# A minibinder against a DUF1844 domain-containing protein

## The starting design

The starting design was a helical minibinder of 77 residues, modelled against a DUF1844 domain-containing protein from unclassified Candidatus Latescibacteria. The target sequence may represent a single domain of that protein.

Target: MADKTKNNSSAEQNQALFVQLVTMLYSAAMQQMGKLVNPLTNKIEKNLEHAKLSIDMLSMVEEKTRGNLSDEEARFLADSLFQLRMNYVDEAKKTAEGEKEAPKEEKKAEK

Starting binder: SEARRMRRQRMFFRILAVYNQAVQNGLDEDLVDETLELIEELLSEDEDEDDEFVRGMRRMLRYIARFLRRFRRRRRQ

Backbone model:
Amino acid sequence: MADKTKNNSSAEQNQALFVQLVTMLYSAAMQQMGKLVNPLTNKIEKNLEHAKLSIDMLSMVEEKTRGNLSDEEARFLADSLFQLRMNYVDEAKKTAEGEKEAPKEEKKAEK
Amino acid sequence: SEARRMRRQRMFFRILAVYNQAVQNGLDEDLVDETLELIEELLSEDEDEDDEFVRGMRRMLRYIARFLRRFRRRRRQ
Repeated sequence: MADKTKNNSSAEQNQALFVQLVTMLYSAAMQQMGKLVNPLTNKIEKNLEHAKLSIDMLSMVEEKTRGNLSDEEARFLADSLFQLRMNYVDEAKKTAEGEKEAPKEEKKAEK
Repeated sequence: SEARRMRRQRMFFRILAVYNQAVQNGLDEDLVDETLELIEELLSEDEDEDDEFVRGMRRMLRYIARFLRRFRRRRRQ
């Protein structure tokens, strides 16, 4: 059906859904990096492997939407990914530093 | 300051929930207005806590507010 008399409304709805998708993955990644509590459990549930997966999913969205985003949408997505990647690097550094200070439990398994 | 952090996190999740409701209801004007009011309330807080996450979250909310204000402006015209 070529009747898109509601195109402005549909396009605006799709923009809103895009924003919703980005914020959902952003929030999930931040929870998984320990920057937000999990609202269902009200606990910090840090999991850097899941955080990386959430970031990878948003990176995939950026790749698959290339050429199809408005300038504002592209900037919003790129800014969100930048913030997530910077926080991920910082949290990964904290984990590596903690491993240097941690007991040699992993090294006991070396025997 | 932990109490302030927890209030900020609850407000952030509330903003996302109201925004999601607005999207589900065709960007209902009342829900868009409520989302904007909550964002503006959060952004009016002092930035006396120098937390990189908080700054990033505020930047994200500013983009959402700009989008919603442009949407509201177009609909009212």

All structures and outcomes here came from computer prediction, and none was confirmed by experiment.

The binder sat on the target through its helices 1 and 3. The early turns of helix 1 met the target's loop around L36, while later turns lay against target A16, L17 and Q20. Helix 3 ran from target M30 and K35 across T23, Y26 and F76, and its arginines formed salt bridges with target E72 and E12. Each candidate was made from, and compared with, the best design at that point, called the parent. All mutations were in the binder.

## The helical face and the K35–L36 loop

The first candidate changed V to Y at position 23 and E to F at position 52. V23, in helix 1, had rested on target A16 and L17, with a backbone hydrogen bond to Q13. E52, in helix 3, had no stable partner. This variant was predicted to be a much weaker binder than the parent. Y23 still met A16 and L17 but lost the hydrogen bond, F52 reached target M86, and binder L16 came against target T23. The tyrosine may have been too bulky for so close an approach, though either mutation could have been responsible.

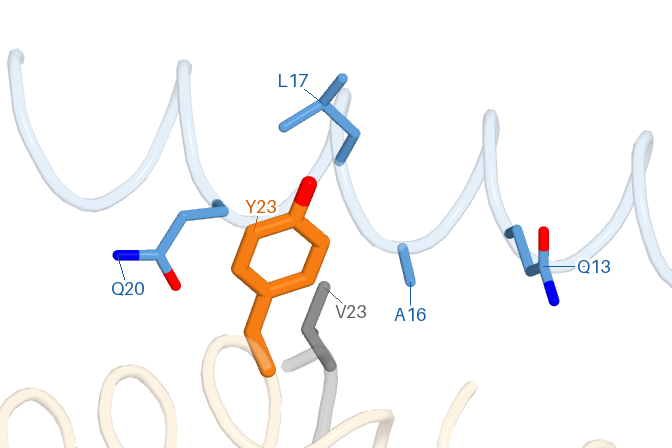
V to Y at position 23 beside target Q13, A16, L17 and Q20, with the old side chain in gray, the new one in orange and target residues in blue. The close-ups each come from a single predicted structure, whose polar contacts are dashed; the description keeps to bonds found in a majority of the models.

The next candidate altered helix 3, with M to L at position 60 and F to Y at position 67. M60 had lain against target T23, Y26 and F76, and F67 against Q15 and A16. The bottom line was poorer predicted binding. Both replacements kept those partners, although binder V23 lost its hydrogen bond to target Q13. Leucine's shape or the added hydroxyl might have nudged the helices, but the contacts did not single out a cause.

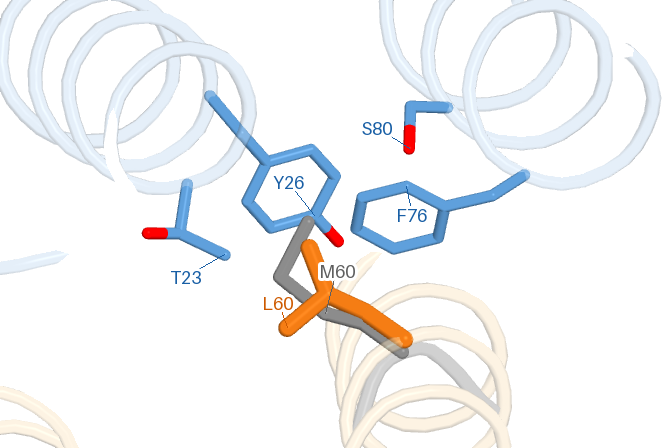
M to L at position 60, with target T23, Y26, F76 and S80.

F to E at position 53 came with R to T at position 70, both in helix 3. F53 had covered target M30, K35 and L36, and R70 had paired with target E72. In the model, binding suffered. E53 touched only K35 and T70 had no lasting contact, while binder L16 met target T23. A carboxylate was probably a poor cover for the greasy M30 and L36, though the salt bridge disappeared at the same time.

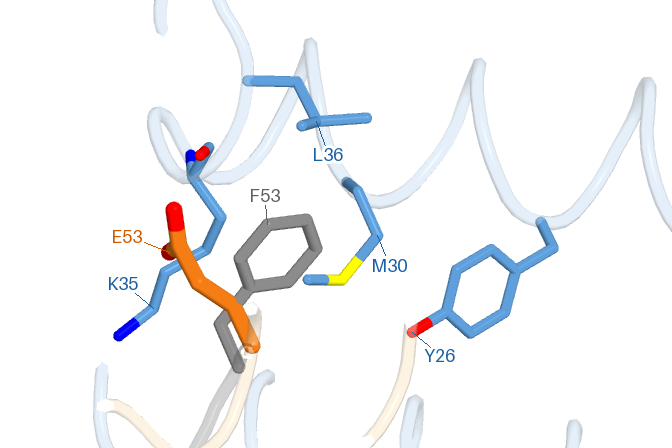
F to E at position 53, with target Y26, M30, K35 and L36.

Another candidate combined F to L at position 12, in helix 1, with F to Y at position 53. Both phenylalanines had leaned on target L36, and F53 also on M30 and K35. The variant was predicted to engage the target far less strongly than the parent did. Y53 kept its partners and binder R59 met target D79, but L12 made no persistent contact. Leucine may have been too short to reach L36, although a cost from the hydroxyl at 53 could not be excluded.

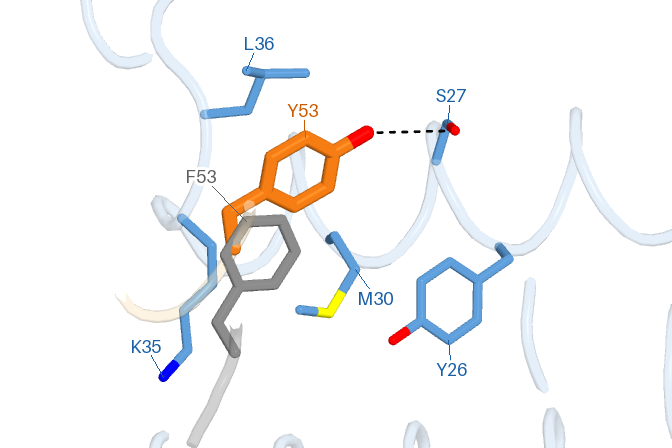
F to Y at position 53, with target Y26, S27, M30, K35 and L36.

F to Y at position 13 was tested alone. In helix 1, F13 had sat against target Q31, L36 and P39. Relative to the parent, the mutation seemed to favor complex formation in the model. Y13 stayed on L36 and P39 and added hydrogen bonds to Q31 and the backbone of V37, while binder L16 settled on target T23. Tyrosine likely suited this loop because it offered a ring to the nonpolar side chains and a hydroxyl to nearby polar groups. This candidate became the parent.

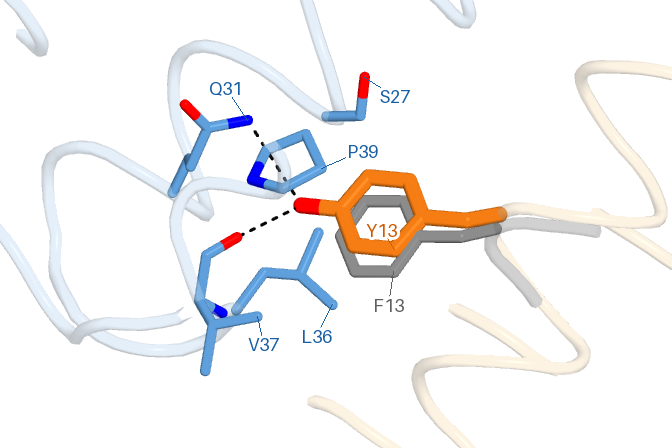
F to Y at position 13, with target S27, Q31, L36, V37 and P39.

## Along helix 3 and across to helix 1

R to Y at position 55 replaced a helix 3 arginine that had no regular contact with the target. The variant was essentially no different from the parent in predicted binding. Y55 only grazed target Q83, presumably burying too little surface to matter, and was not kept.

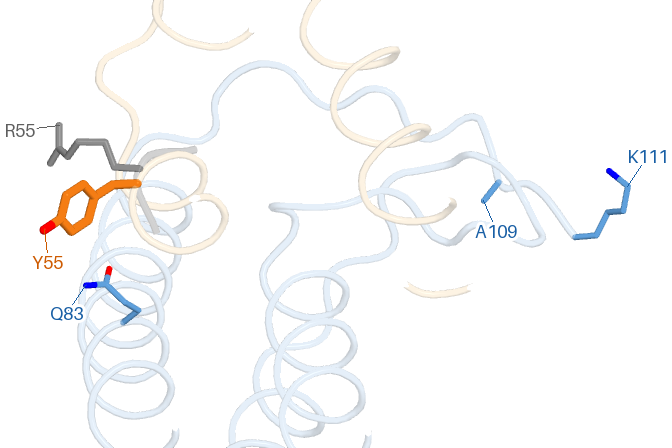
R to Y at position 55, with target Q83, A109 and K111.

F to G at position 53 was paired with F to H at position 71. F53 had spanned target M30, K35 and L36, while F71, late in helix 3, had rested on E12. The net result was poorer computed binding. G53 scarcely reached M30, although binder M57 now met target L36. H71 stayed against E12 and hydrogen-bonded to it. Glycine probably left the nonpolar patch uncovered and may have loosened the helix, but its effect was not separated from the histidine's.

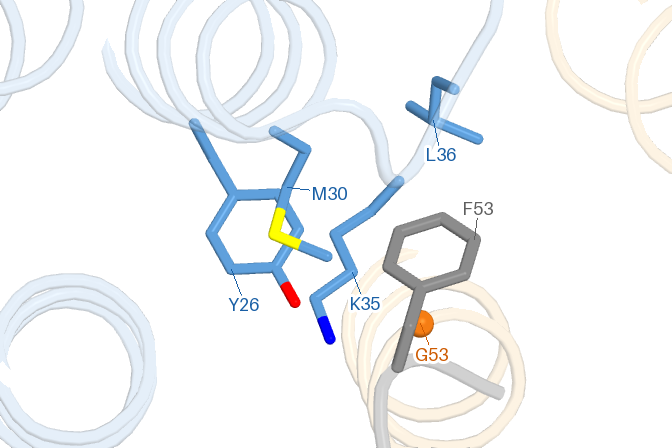
F to G at position 53, with target Y26, M30, K35 and L36.

The same phenylalanines, lying on the M30 patch and on E12 respectively, were then changed F to V at position 53 and F to Y at position 71. With these mutations, predicted binding improved. V53 held M30 and K35 without reaching L36, Y71 remained on E12, and binder R59 lost a salt bridge to target D79. A compact nonpolar group may have been enough at 53, and a more polar ring may have suited the glutamate, but the contacts offered no clear explanation. Both mutations were carried forward.

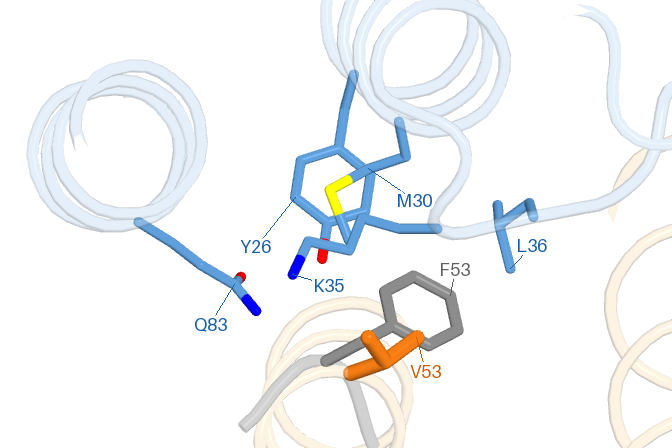
F to V at position 53, with target Y26, M30, K35, L36 and Q83.

F to R at position 12 was combined with Y to D at position 71. The outgoing rings had touched target L36 and E12, respectively. The modelled variant engaged the target much less strongly than the parent did. R12 found no stable partner, D71 only brushed E12, and the binder shifted. Binder M6 and Q9 lost contacts with the target loop, while binder Y13, L16 and Y19 made new ones with target V37, L36 and S27. Losing the ring on L36 and placing an acid beside E12 were both plausible causes.

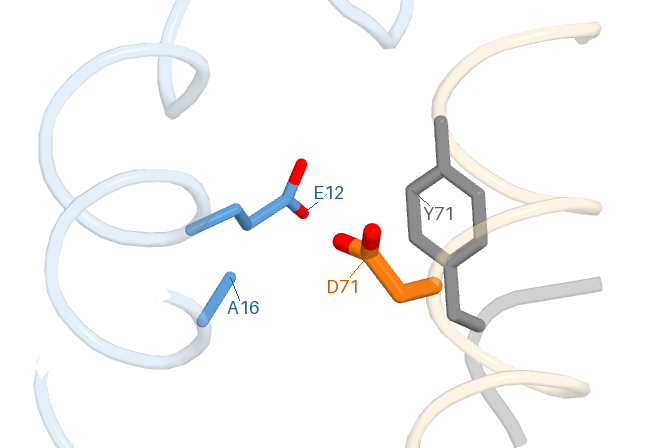
Y to D at position 71, with target E12 and A16.

M to I at position 57 concerned a helix 3 residue in marginal contact with target Y26 and L36. The mutation appeared to leave predicted complex formation unaffected. I57 touched the same residues just as lightly, so the exchange of nonpolar side chains probably changed little. The parent was retained.

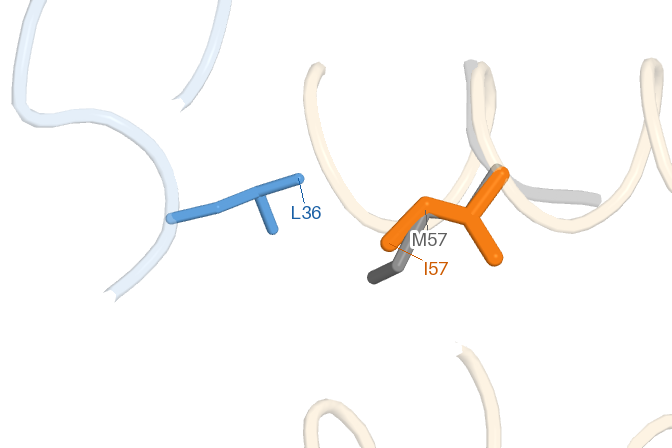
M to I at position 57, with target L36.

F to Y at position 12 came with M to V at position 60. F12 had lain on target L36, and M60 on T23, Y26 and F76. This variant was predicted to be a stronger binder than the parent. Y12 kept L36 and added a hydrogen bond to target S27, while V60 kept the methionine's partners. Binder M57 closed on target L36, and binder R59 met S80 and hydrogen-bonded to Q83, though Y13 lost its hold on Q31. The new hydroxyl may have anchored helix 1, and the smaller valine may have let helix 3 sit closer. Neither mutation was tested alone, and both passed into the new parent.

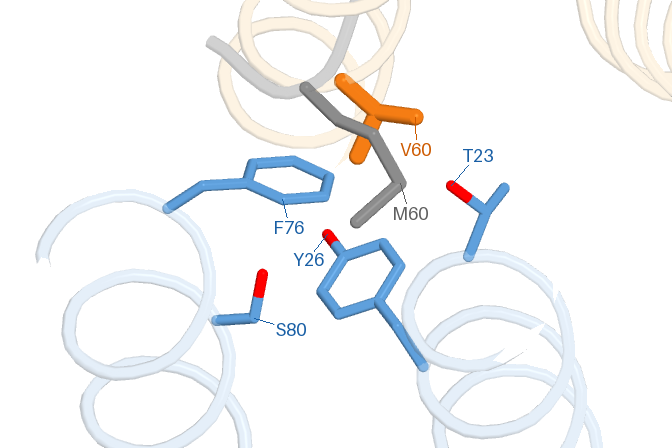
M to V at position 60, with target T23, Y26, F76 and S80.

## Around target N42, A16, E72 and Q83

R to Q at position 10 changed a helix 1 residue that had only skimmed target N42. The upshot was that computed binding was unaffected. Q10 hydrogen-bonded to N42, while binder R59 lost its bond to target Q83. The changes may have cancelled, or such bonds may have offered little over bonds to water. The mutation was dropped.

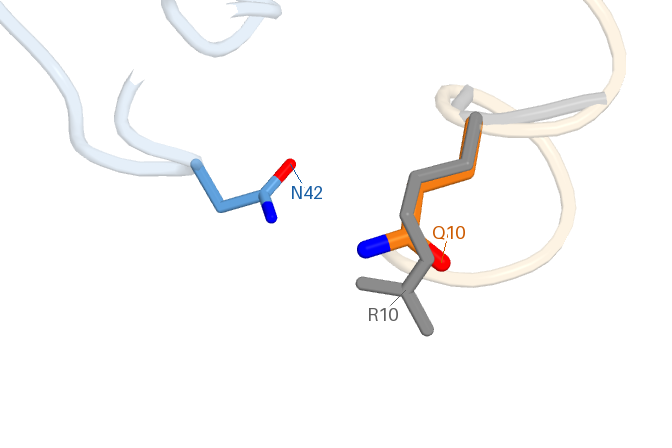
R to Q at position 10, with target N42.

R to H at position 10 was tried with F to L at position 67. R10 had been at the fringe of target N42, and F67 against Q15 and A16. Here, modelled binding stayed about the same. H10 bonded to N42, L67 kept the ring's partners, and binder R66 formed a salt bridge with target E72. Position 67 apparently did not require an aromatic ring. Neither mutation was kept.

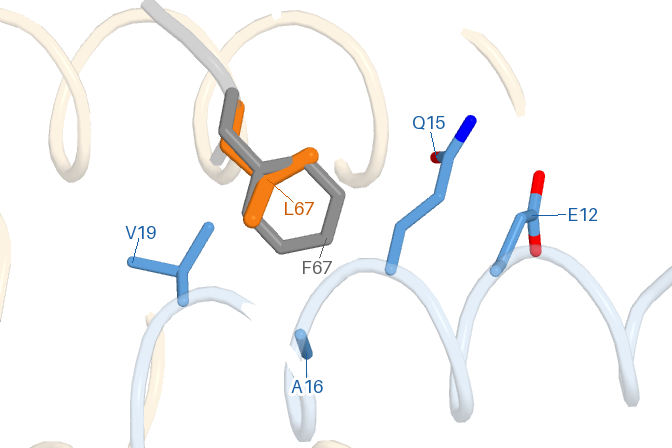
F to L at position 67, with target E12, Q15, A16 and V19.

R to G at position 70 replaced the arginine that paired with target E72. The variant was predicted to engage the target about as strongly as the parent did. G70 had no steady contact, so the salt bridge seemed dispensable, perhaps because water competed for it. In hindsight, this pointed to E53 as the likelier problem in the earlier candidate carrying T70. The parent kept R70.

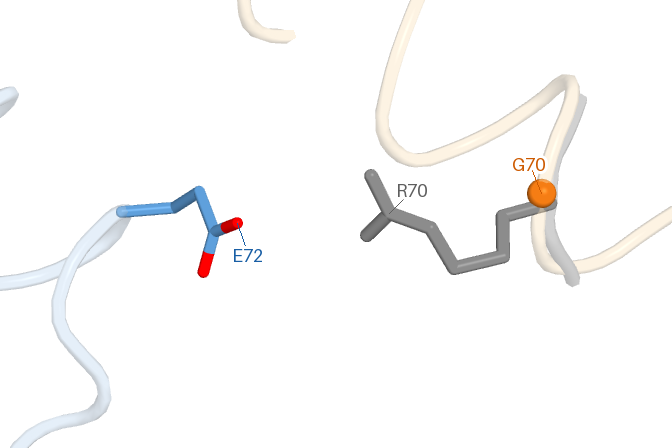
R to G at position 70, with target E72.

V to G at position 23 was combined with R to M at position 75. V23 had contacted target Q13, A16 and L17, and R75, late in helix 3, had formed a salt bridge with E12. Relative to the parent, the pair seemed to disfavor complex formation in the model. Neither replacement held a contact. Together with the tyrosine result, this suggested that position 23 wanted a modest nonpolar side chain, although the lost salt bridge could also have contributed.

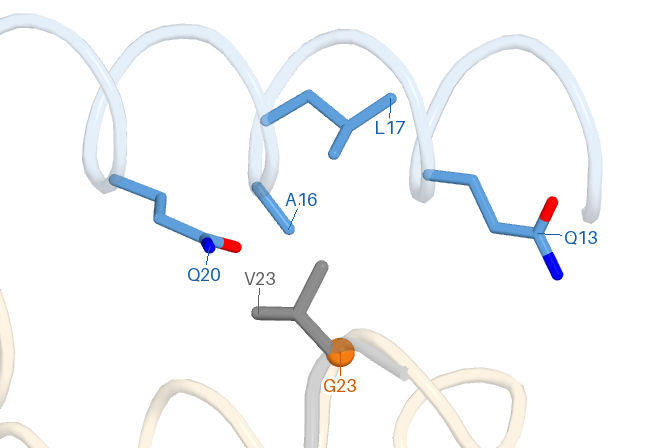
V to G at position 23, with target Q13, A16, L17 and Q20.

E to D at position 2 shortened an acid at the start of helix 1 that had no consistent target partner. The variant matched the parent in predicted binding. D2 also stayed clear of the target, which probably explained the result, although binder M6 picked up a contact with target N42. The mutation was not adopted.

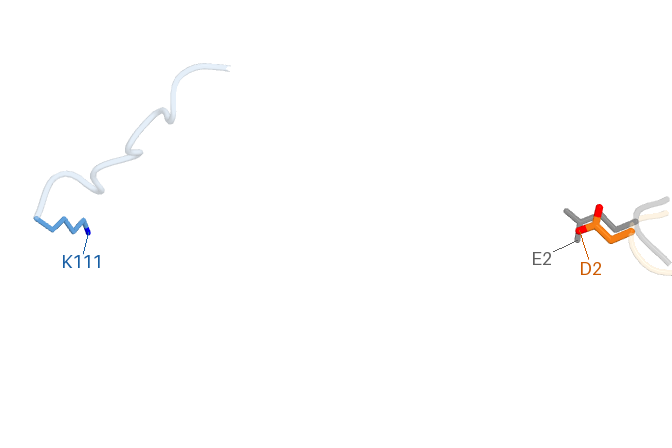
E to D at position 2, with target K111.

E to D at position 52 came with L to A at position 61, both in helix 3. In this parent, E52 lay against target Q83, bonding to it through the backbone, and also hydrogen-bonded to N87. L61 had no stable target contact. On balance, predicted binding was unaffected. D52 preserved those interactions and added a hydrogen bond to Q83, while A61 remained out of contact. Binder Y13 regained target Q31 and binder R75 met N7, but L16 left target T23. The shorter acid apparently served about as well, and the parent stood.

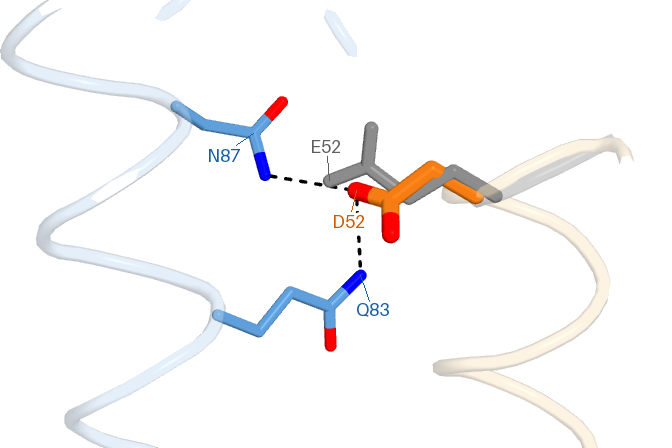
E to D at position 52, with target Q83 and N87.

## The final interface

The best design carried Y12, Y13, V53, V60 and Y71. It was predicted to bind far better than the starting design, and its interface was modelled with confidence.

Final binder: SEARRMRRQRMYYRILAVYNQAVQNGLDEDLVDETLELIEELLSEDEDEDDEVVRGMRRVLRYIARFLRRYRRRRRQ

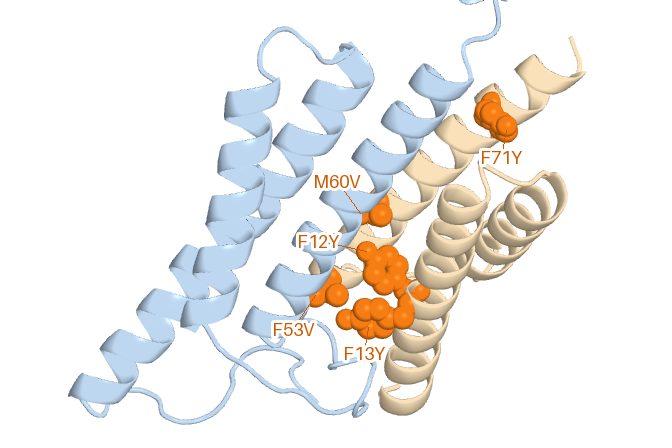
The whole final complex, with the target in pale blue, the binder in pale orange and the side chains that differ from the start as orange spheres.

The predictions favored tyrosines at binder positions 12 and 13, with their rings on target L36 and hydrogen bonds to S27 and the V37 backbone. Only Y13 showed its benefit in isolation. They also favored compact nonpolar side chains on the target's helices: valine at 23 on A16 and L17, at 53 on M30 and the neighboring K35, and at 60 on T23, Y26 and F76. Near target E12, the preferred arrangement was tyrosine at 71 alongside R74 and R75. Position 67 accepted phenylalanine or leucine, and the mutations at 2, 10, 55, 57, 61 and 70 could be made with little predicted effect.

The choices to avoid, all inferred from paired mutations, were leucine or arginine at 12, glycine or tyrosine at 23, glycine or glutamate at 53, and an acid at 71 facing target E12. Overall, the predictions favored well-fitted nonpolar packing with hydrogen bonds right beside it over extra polar contacts at the rim.